The target, bacterial holo-[acyl-carrier-protein] synthase: MIIGIGTDIIEIDRMKEALQTNLRLSERLFTSGELDYCQQKCNSFESFAARFAAKEAMTKALGTGFRNYNWTDIEVVKDDLGKPSINLKGNALMKAEELGVTHIHLSLSHGKDYATAMVVLEGS

The starting binder, an antibody Fv: VH: QVQLVQSGAEVKKPGASVKVSCKASGYTSRGDFNEWVRQAPRQGLEWMGEIGHIFNATRLNQKFKDRVTMTRDTSTSTVYMELSSLRSEDTAVYYCARDDFEIFIDYWGQGTLVTVSS VL: DIVMTQTPLSLSVTPGQPASISCRSSQSLEFIDFLFVLYWYLHKPGQPPQLLIYEVDMRASGVPDRFSGSGSGTDFTLKISRVEAEDVGVYYCMQENKTPNTFGGGTKVEIK

Predicted starting complex, target first:
């Protein structure tokens, strides 16, 4: 059963400007694992933008926005094959459990100027 | 529990430099940024800049960029703020600070009084 | 630089009564859809500053629920529902939307 769905789109240049001008912001938005992963990429801001879009899409799918969560409660991870997925902790995990979420489906995409994400919450 | 311990008060003459240290105890393996804020007598708070762990970069208030240097020694869990070409208006209490956004708490040093007088 | 204007400059409050502090920025602090990089700090006498509120309305750890933040765009408010003696000090808003970070001029809260 679909519990929720969320999508988001962000300009990569806006993410770049934010992270270059607000060092405190990067640690607010991203886990150390996300920071480590994205910094190793040739197009690191593309990867940051996609992860931010994924977090926004996740909060939209939960139906509450970020007012009750840390941004780092929603972590984008990759498996050995490079497939992205979401780990939850804290209040985001508690909300997903409250809603009966059993599976989180994530898709990321980007073009030259934009990154986007879609989240589908599946449960019983 | 993280504690930030700053170096002691300093008295300097105009034109000199000062280097304030800020040592963290209880430091975790996760890197954190550090900020520097000062307060001149009977004045408000003024942001000086920050040093980030993850991007190995500094972000400085342009008011001070030619006179301020921020560095980190990870082996001792210590960050430094050096202010050069001191003027009497640089007399202030200098604070280091950092946040832990996983548990929503901030940490501040106790402040370092720097007095610049002739 | 973004100018942060706080009002009032001082408040004298009877214990148990509410207080409200306004912070106005010279330009919008909205960064990315509803993300506002606006913070509130308290500087108590004899102590270093401490974070009260981050991202407009989120209380830092250990901050009593009598403190609340609100606002958007250029207009932001810190409210104390019932002022207590321990709340005495100077309150500052701070923005991190553009370099350099800037504080408001401060609001001194005193007990009447």
């Amino acid at each position: 059963m679909i519990i929720g769905i969320g999508t988001d789109i962000i300009e990569i240049d806006r993410m770049k400007e934010a992270l270059q001008t607000n060092l405190r912001l990067s640690e607010r938005l991203f886990t150390s694992g996300e920071l480590d992963y994205c910094q190793q990429k040739c197009n690191s801001f593309e990867s940051f933008a996609a992860r931010f879009a994924a977090k926004e899409a996740m909060t939209k799918a939960l139906g509450t926005g970020f007012r009750n969560y840390n941004w780092t409660d929603i972590e984008v991870v990759k498996d050995d094959l490079g497939k992205p997925s979401i780990n939850l902790k804290g209040n985001a995990l508690m909300k997903a459990e409250e809603l009966g979420v059993t599976h989180i489906h994530l898709s990321l995409s980007h073009g030259k100027d934009y990154a986007t994400a879609m989240v589908v919450l599946e449960g019983s | 529990q993280v504690q930030l311990v700053q170096s002691g008060a300093e008295v300097k003459k105009p034109g000199a430099s000062v280097k304030v240290s800020c040592k963290a105890s209880g430091y975790t393996s996760r890197g954190d940024f550090n900020e520097w804020v000062r307060q001149a007598p009977r004045q408000g708070l003024e942001w000086m800049g920050e040093i980030g762990h993850i991007f190995n970069a500094t972000r400085l208030n342009q008011k001070f960029k030619d006179r301020v240097t921020m560095t980190r020694d990870t082996s001792t869990s210590t960050v430094y703020m050096e202010l050069s070409s001191l003027r009497s208006e640089d007399t202030a209490v200098y604070y280091c600070a950092r946040d832990d956004f996983e548990i929503f708490i901030d940490y501040w040093g106790q402040g370092t009084l720097v007095t610049v007088s002739s | 630089d973004i100018v942060m204007t706080q009002t009032p400059l001082s408040l004298s409050v009877t214990p148990g009564q509410p207080a409200s502090i306004s912070c106005r920025s010279s330009q919008s602090l909205e960064f990315i859809d509803f993300l506002f990089v606006l913070y509130w700090y308290l500087h108590k006498p004899g102590q270093p500053p401490q974070l009260l509120i981050y991202e407009v309305d989120m209380r830092a750890s250990g901050v009593p629920d009598r403190f609340s933040g609100s606002g958007s765009g250029t207009d932001f408010t810190l409210k104390i529902s019932r002022v207590e003696a321990e709340d005495v000090g100077v309150y500052y808003c701070m923005q991190e939307n553009k370099t350099p970070n800037t504080f408001g001029g401060g609001t001194k809260v005193e007990i009447k």

Binder residues carry H: (heavy chain) or L: (light chain), and target residues have no prefix. Numbering runs sequentially along each chain.

The site was mostly helical. At the start, its basic residues R24, R28, R67 and K89 paired with acidic side chains on the binder, while L25, L35 and F52 met hydrophobic ones. All structures and changes in binding described here were computed, not measured.

## Trial 1: H:R30P

The H:R30P variant was predicted to bind worse than the starting design. In CDR-H1, the arginine had only grazed E27, F30 to S32, and T72. Such light contact did little to explain why the proline variant had no reliable placement. Proline restricts the backbone and may have distorted the loop.

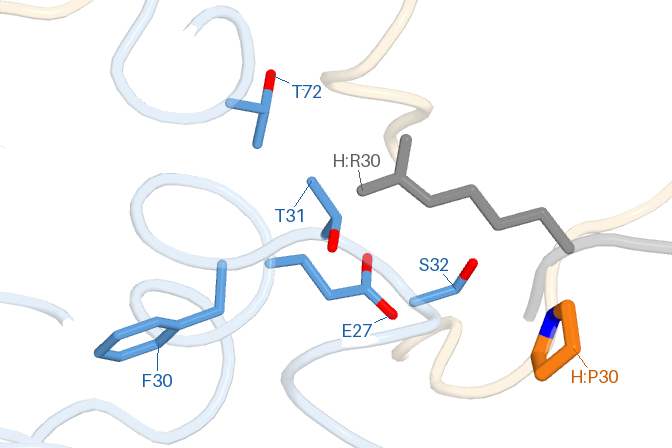
H:R30P, with the old side chain in gray, the new in orange, and target residues E27, F30, T31, S32 and T72 in blue. The close-ups each come from a single predicted structure, whose polar contacts are dashed; the text follows the consensus of the predictions, so the two can differ.

## Trial 2: H:F101D

The modelled complex bearing H:F101D was likely looser than that of the best design so far. This CDR-H3 phenylalanine had rested against R24 and R28, its backbone hydrogen-bonded to N70. Aspartate could in principle pair with arginine, but no convincing pose emerged, suggesting that the ring's broad surface mattered more than added charge.

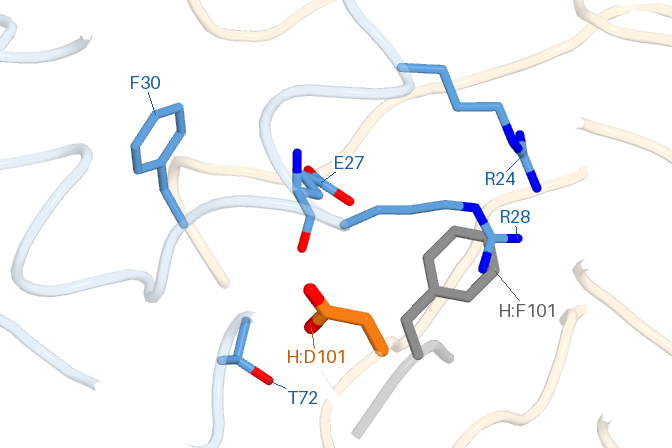
H:F101D beside target residues R24, E27 and R28.

## Trial 3: H:F104N

Swapped into the best design so far, H:F104N did not appreciably alter predicted binding and was not kept. The CDR-H3 ring had lain against N70, which asparagine only brushed. That packing apparently contributed little.

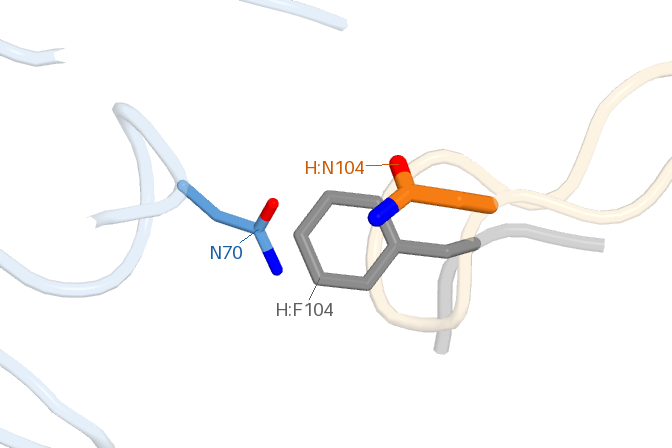
H:F104N beside target residue N70.

## Trial 4: H:F33N and H:F101N

Together, H:F33N and H:F101N were expected to weaken binding. H:F33 in CDR-H1 had covered R24 and E27, and H:F101 had covered R24 and R28. Without these rings, the binder could not be placed with confidence. Lost packing around R24 was a plausible cause, though neither swap could be blamed individually.

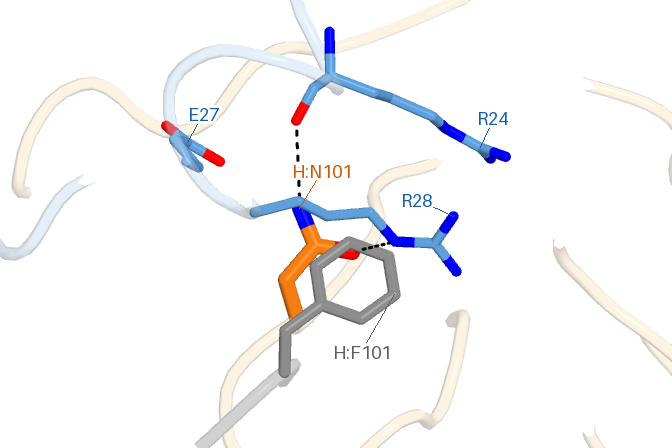
H:F101N with target residues R24, E27 and R28.

## Trial 5: L:E96W

For L:E96W, the computed verdict was detrimental. The CDR-L3 glutamate had sat against R24, and the tryptophan variant found no clear pose. Removing an acid beside a basic patch may have been the cost, perhaps compounded by bulk.

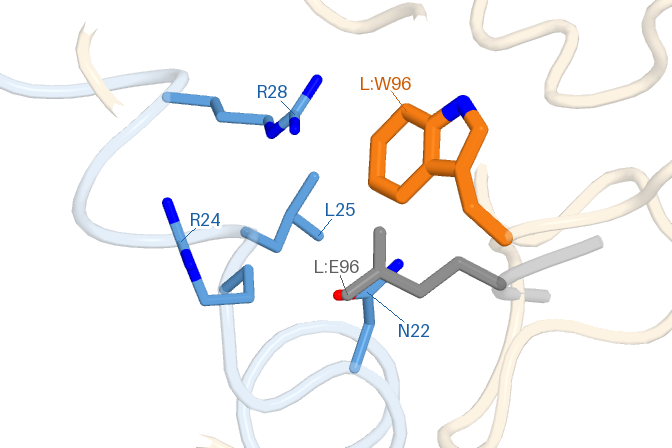
L:E96W among target residues N22, R24, L25 and R28.

## Trial 6: H:R59T and L:K98L

H:R59T and L:K98L in the binder weakened predicted binding. H:R59 in CDR-H2 had touched T21 and L23 and hydrogen-bonded to the T21 backbone, whereas L:K98 in CDR-L3 had no consistent partner. The variant's contacts were uncertain. Threonine may have lacked arginine's reach, but the swaps were not tested separately.

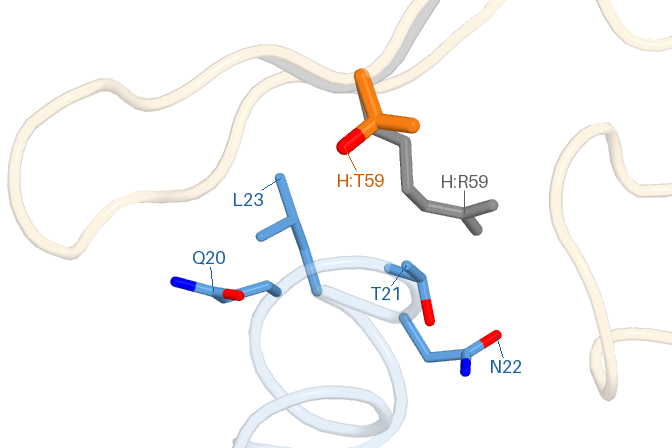
H:R59T laid onto the earlier design's pose, near target residues T21, N22 and L23.

## Trial 7: L:E96Y and L:T99H

The variant with L:E96Y and L:T99H was predicted to bind worse. In CDR-L3, L:E96 had contacted R24, and L:T99 had hydrogen-bonded to the T21 backbone. No dependable pose remained. This fitted a preference for an acid at L:96, although the histidine could also have been responsible.

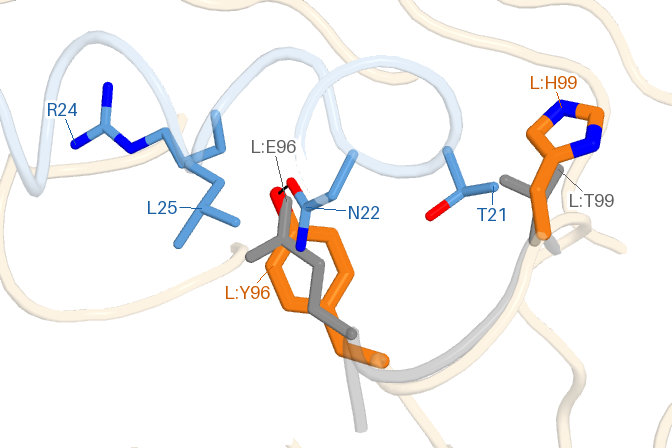
L:E96Y and L:T99H near target residues T21, N22, R24 and L25.

## Trial 8: H:I54Y and L:D33S

With H:I54Y and L:D33S, the modelled complex was likely tighter, and this variant replaced the starting design as the best design so far. In CDR-H2, tyrosine kept isoleucine's packing against L35 and Q39, reached E27 and hydrogen-bonded to D36. In CDR-L1, serine formed a hydrogen bond to E56, where aspartate had made no lasting contact. Nearby, H:F55 gained contact with L19, and L:I32 with R14.

Both swaps offered a hydroxyl to a target carboxylate, and serine may also have relieved repulsion from E56. Their separate shares of the gain were unknown.

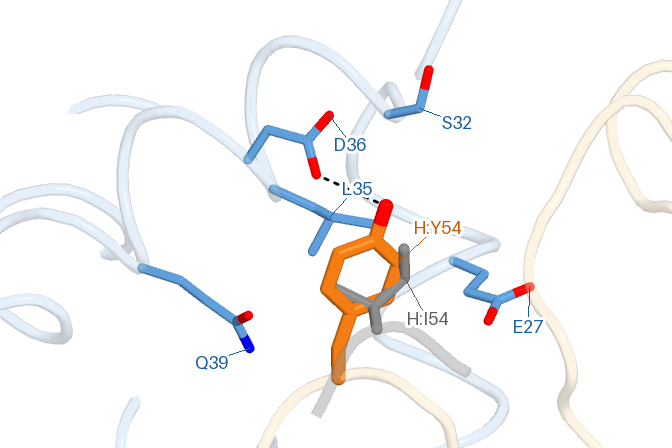
H:I54Y with target residues E27, L35, D36 and Q39.

## Trial 9: H:R30Y and L:E96T

Introduced into the best design so far, H:R30Y and L:E96T severely impaired predicted binding. In that design, H:R30 had packed against E27 and T31 and hydrogen-bonded to the backbones of E27 and F30, while L:E96 had formed a salt bridge with R24. The variant could not be positioned reliably. Either loss could have mattered, but setbacks with both small and large residues at L:96 pointed to charge more than size.

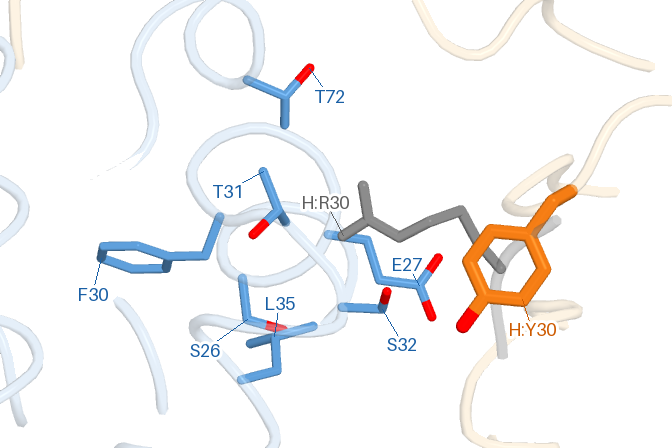
H:R30Y near target residues E27, F30 and T31.

## Trial 10: H:A57Y and L:I32E

H:A57Y with L:I32E was expected to weaken binding greatly. H:A57 in CDR-H2 had nestled against L23, and L:I32 in CDR-L1 against R14 and F52. No trustworthy pose was found afterwards. Tyrosine may have crowded L23, glutamate may have been poorly suited to the nonpolar face of F52, or both.

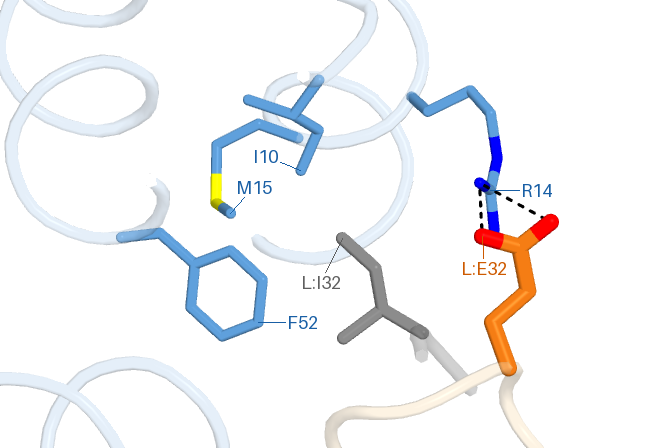
L:I32E among target residues I10, R14, M15 and F52.

## Trial 11: H:Y54F

The prediction for H:Y54F came out unfavorable. Tyrosine had lain along E27, L35 and Q39 and hydrogen-bonded to D36, whereas phenylalanine left the pose in doubt. Because only the hydroxyl was removed, its bond to D36 was probably important.

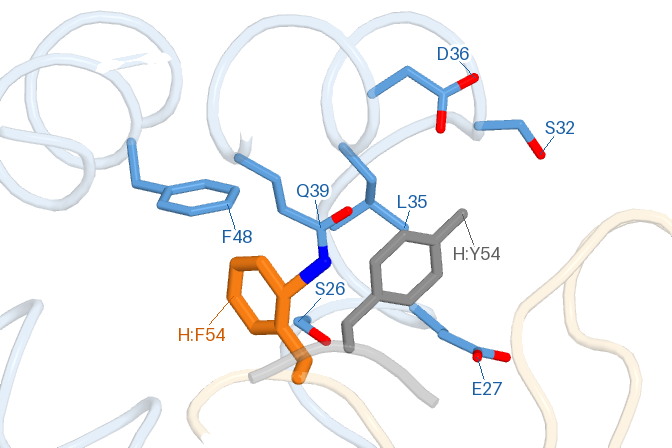
H:Y54F with target residues E27, L35, D36 and Q39.

## Trial 12: L:I32L

L:I32L in the binder left predicted binding about as it was, so isoleucine stayed. Leucine retained the contacts with R14 and F52 and added I10. This patch seemed to accept either aliphatic shape, with no evident benefit from the extra contact.

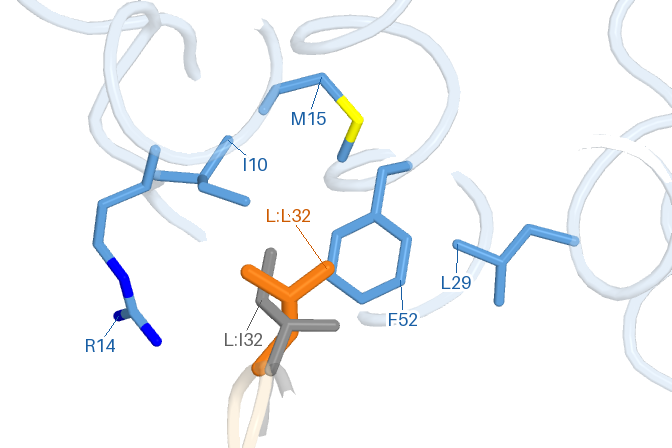
L:I32L among target residues I10, R14 and F52.

## Trial 13: L:N97L

The L:N97L variant was predicted to bind better and became the best design so far. At this CDR-L3 position, both asparagine and leucine merely skimmed N22, and elsewhere H:F55 lost a contact with S26. The contacts did not explain the gain.

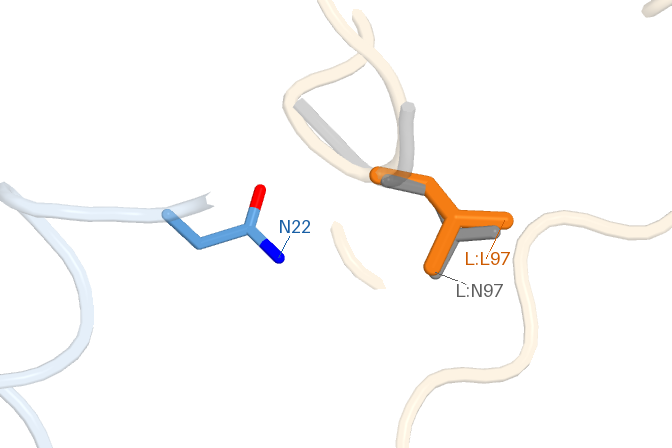
L:N97L beside target residue N22.

## Trial 14: H:F33N and H:F55W

The modelled complex bearing H:F33N and H:F55W was likely tighter, and both swaps were kept. H:F33 had been resting on L23 and R24; asparagine held on to R24 and hydrogen-bonded to E27. In CDR-H2, H:F55 had touched L19 and F48; tryptophan instead met L23, E27, L35 and Q39 and hydrogen-bonded to S26.

Elsewhere, H:E50 gained a salt bridge with R24 and H:Y54 a bond to the D36 backbone, while H:R59 let go of T21 and H:F101 of R24. Both new side chains can donate hydrogen bonds that phenylalanine cannot, which may have suited this partly polar helix, but neither was tested alone. The result also hinted that H:F101N had caused the setback in trial 4, albeit in a different background.

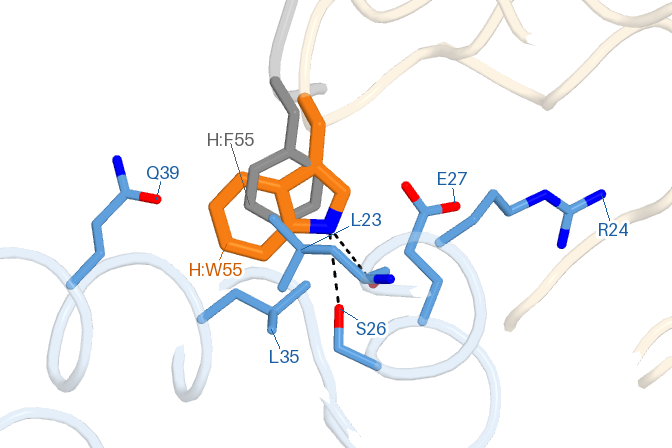
H:F55W, with the old binder laid onto the new pose, near target residues L23, S26, E27, L35 and Q39.

## Trial 15: H:G31K

Added to the best design so far, H:G31K boosted predicted binding and was retained. The CDR-H1 glycine had no stable contact, whereas lysine formed a salt bridge with D36, a likely source of the gain. H:F101 also picked up L35, and H:E102 bonded to S32. In exchange, H:Y54 lost its bond to the D36 backbone, and H:W55 its packing against E27 and L35.

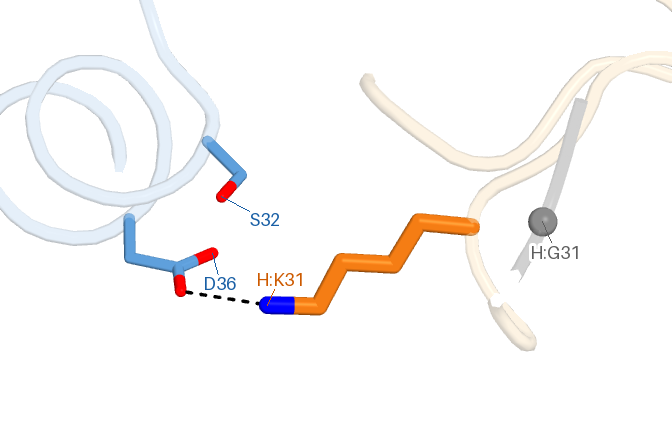
H:G31K with target residues S32 and D36.

## The resulting design

The best design overall: VH: QVQLVQSGAEVKKPGASVKVSCKASGYTSRKDNNEWVRQAPRQGLEWMGEIGHYWNATRLNQKFKDRVTMTRDTSTSTVYMELSSLRSEDTAVYYCARDDFEIFIDYWGQGTLVTVSS VL: DIVMTQTPLSLSVTPGQPASISCRSSQSLEFISFLFVLYWYLHKPGQPPQLLIYEVDMRASGVPDRFSGSGSGTDFTLKISRVEAEDVGVYYCMQELKTPNTFGGGTKVEIK

It carried H:G31K, H:F33N, H:I54Y, H:F55W, L:D33S and L:N97L. It was predicted to bind far better than the starting design, with moderate confidence in the modelled interface.

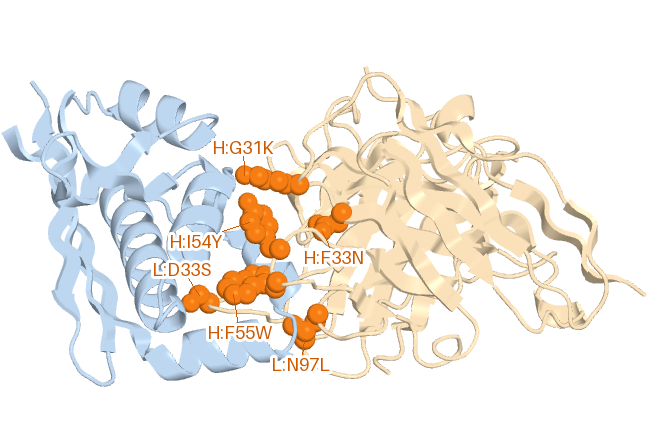
The whole final complex, with the target in pale blue, the binder in pale orange and side chains changed from the start as orange spheres.

## What the target wanted

The predictions favored acids around R24, supplied by H:E35, H:E50, H:D99 and L:E96, with H:D99 and L:E96 also pairing with R28. They favored hydrogen-bond donors facing the target's own acids, most clearly the H:Y54 hydroxyl and the H:K31 amine at D36. Support for H:N33 at E27, L:S33 at E56 and H:W55 at S26 came only from paired swaps.

For packing, they favored an aromatic ring at H:101 and an aliphatic side chain at L:32 against F52. Leucine was preferred to asparagine at L:97 for unclear reasons, while the ring at H:104 seemed dispensable.

They argued against proline at H:30, small polar residues at H:101, replacing L:E96 and removing the H:Y54 hydroxyl. On the weaker evidence of paired swaps, they also disfavored bulk at H:57, a shorter side chain at H:59 and negative charge at L:32.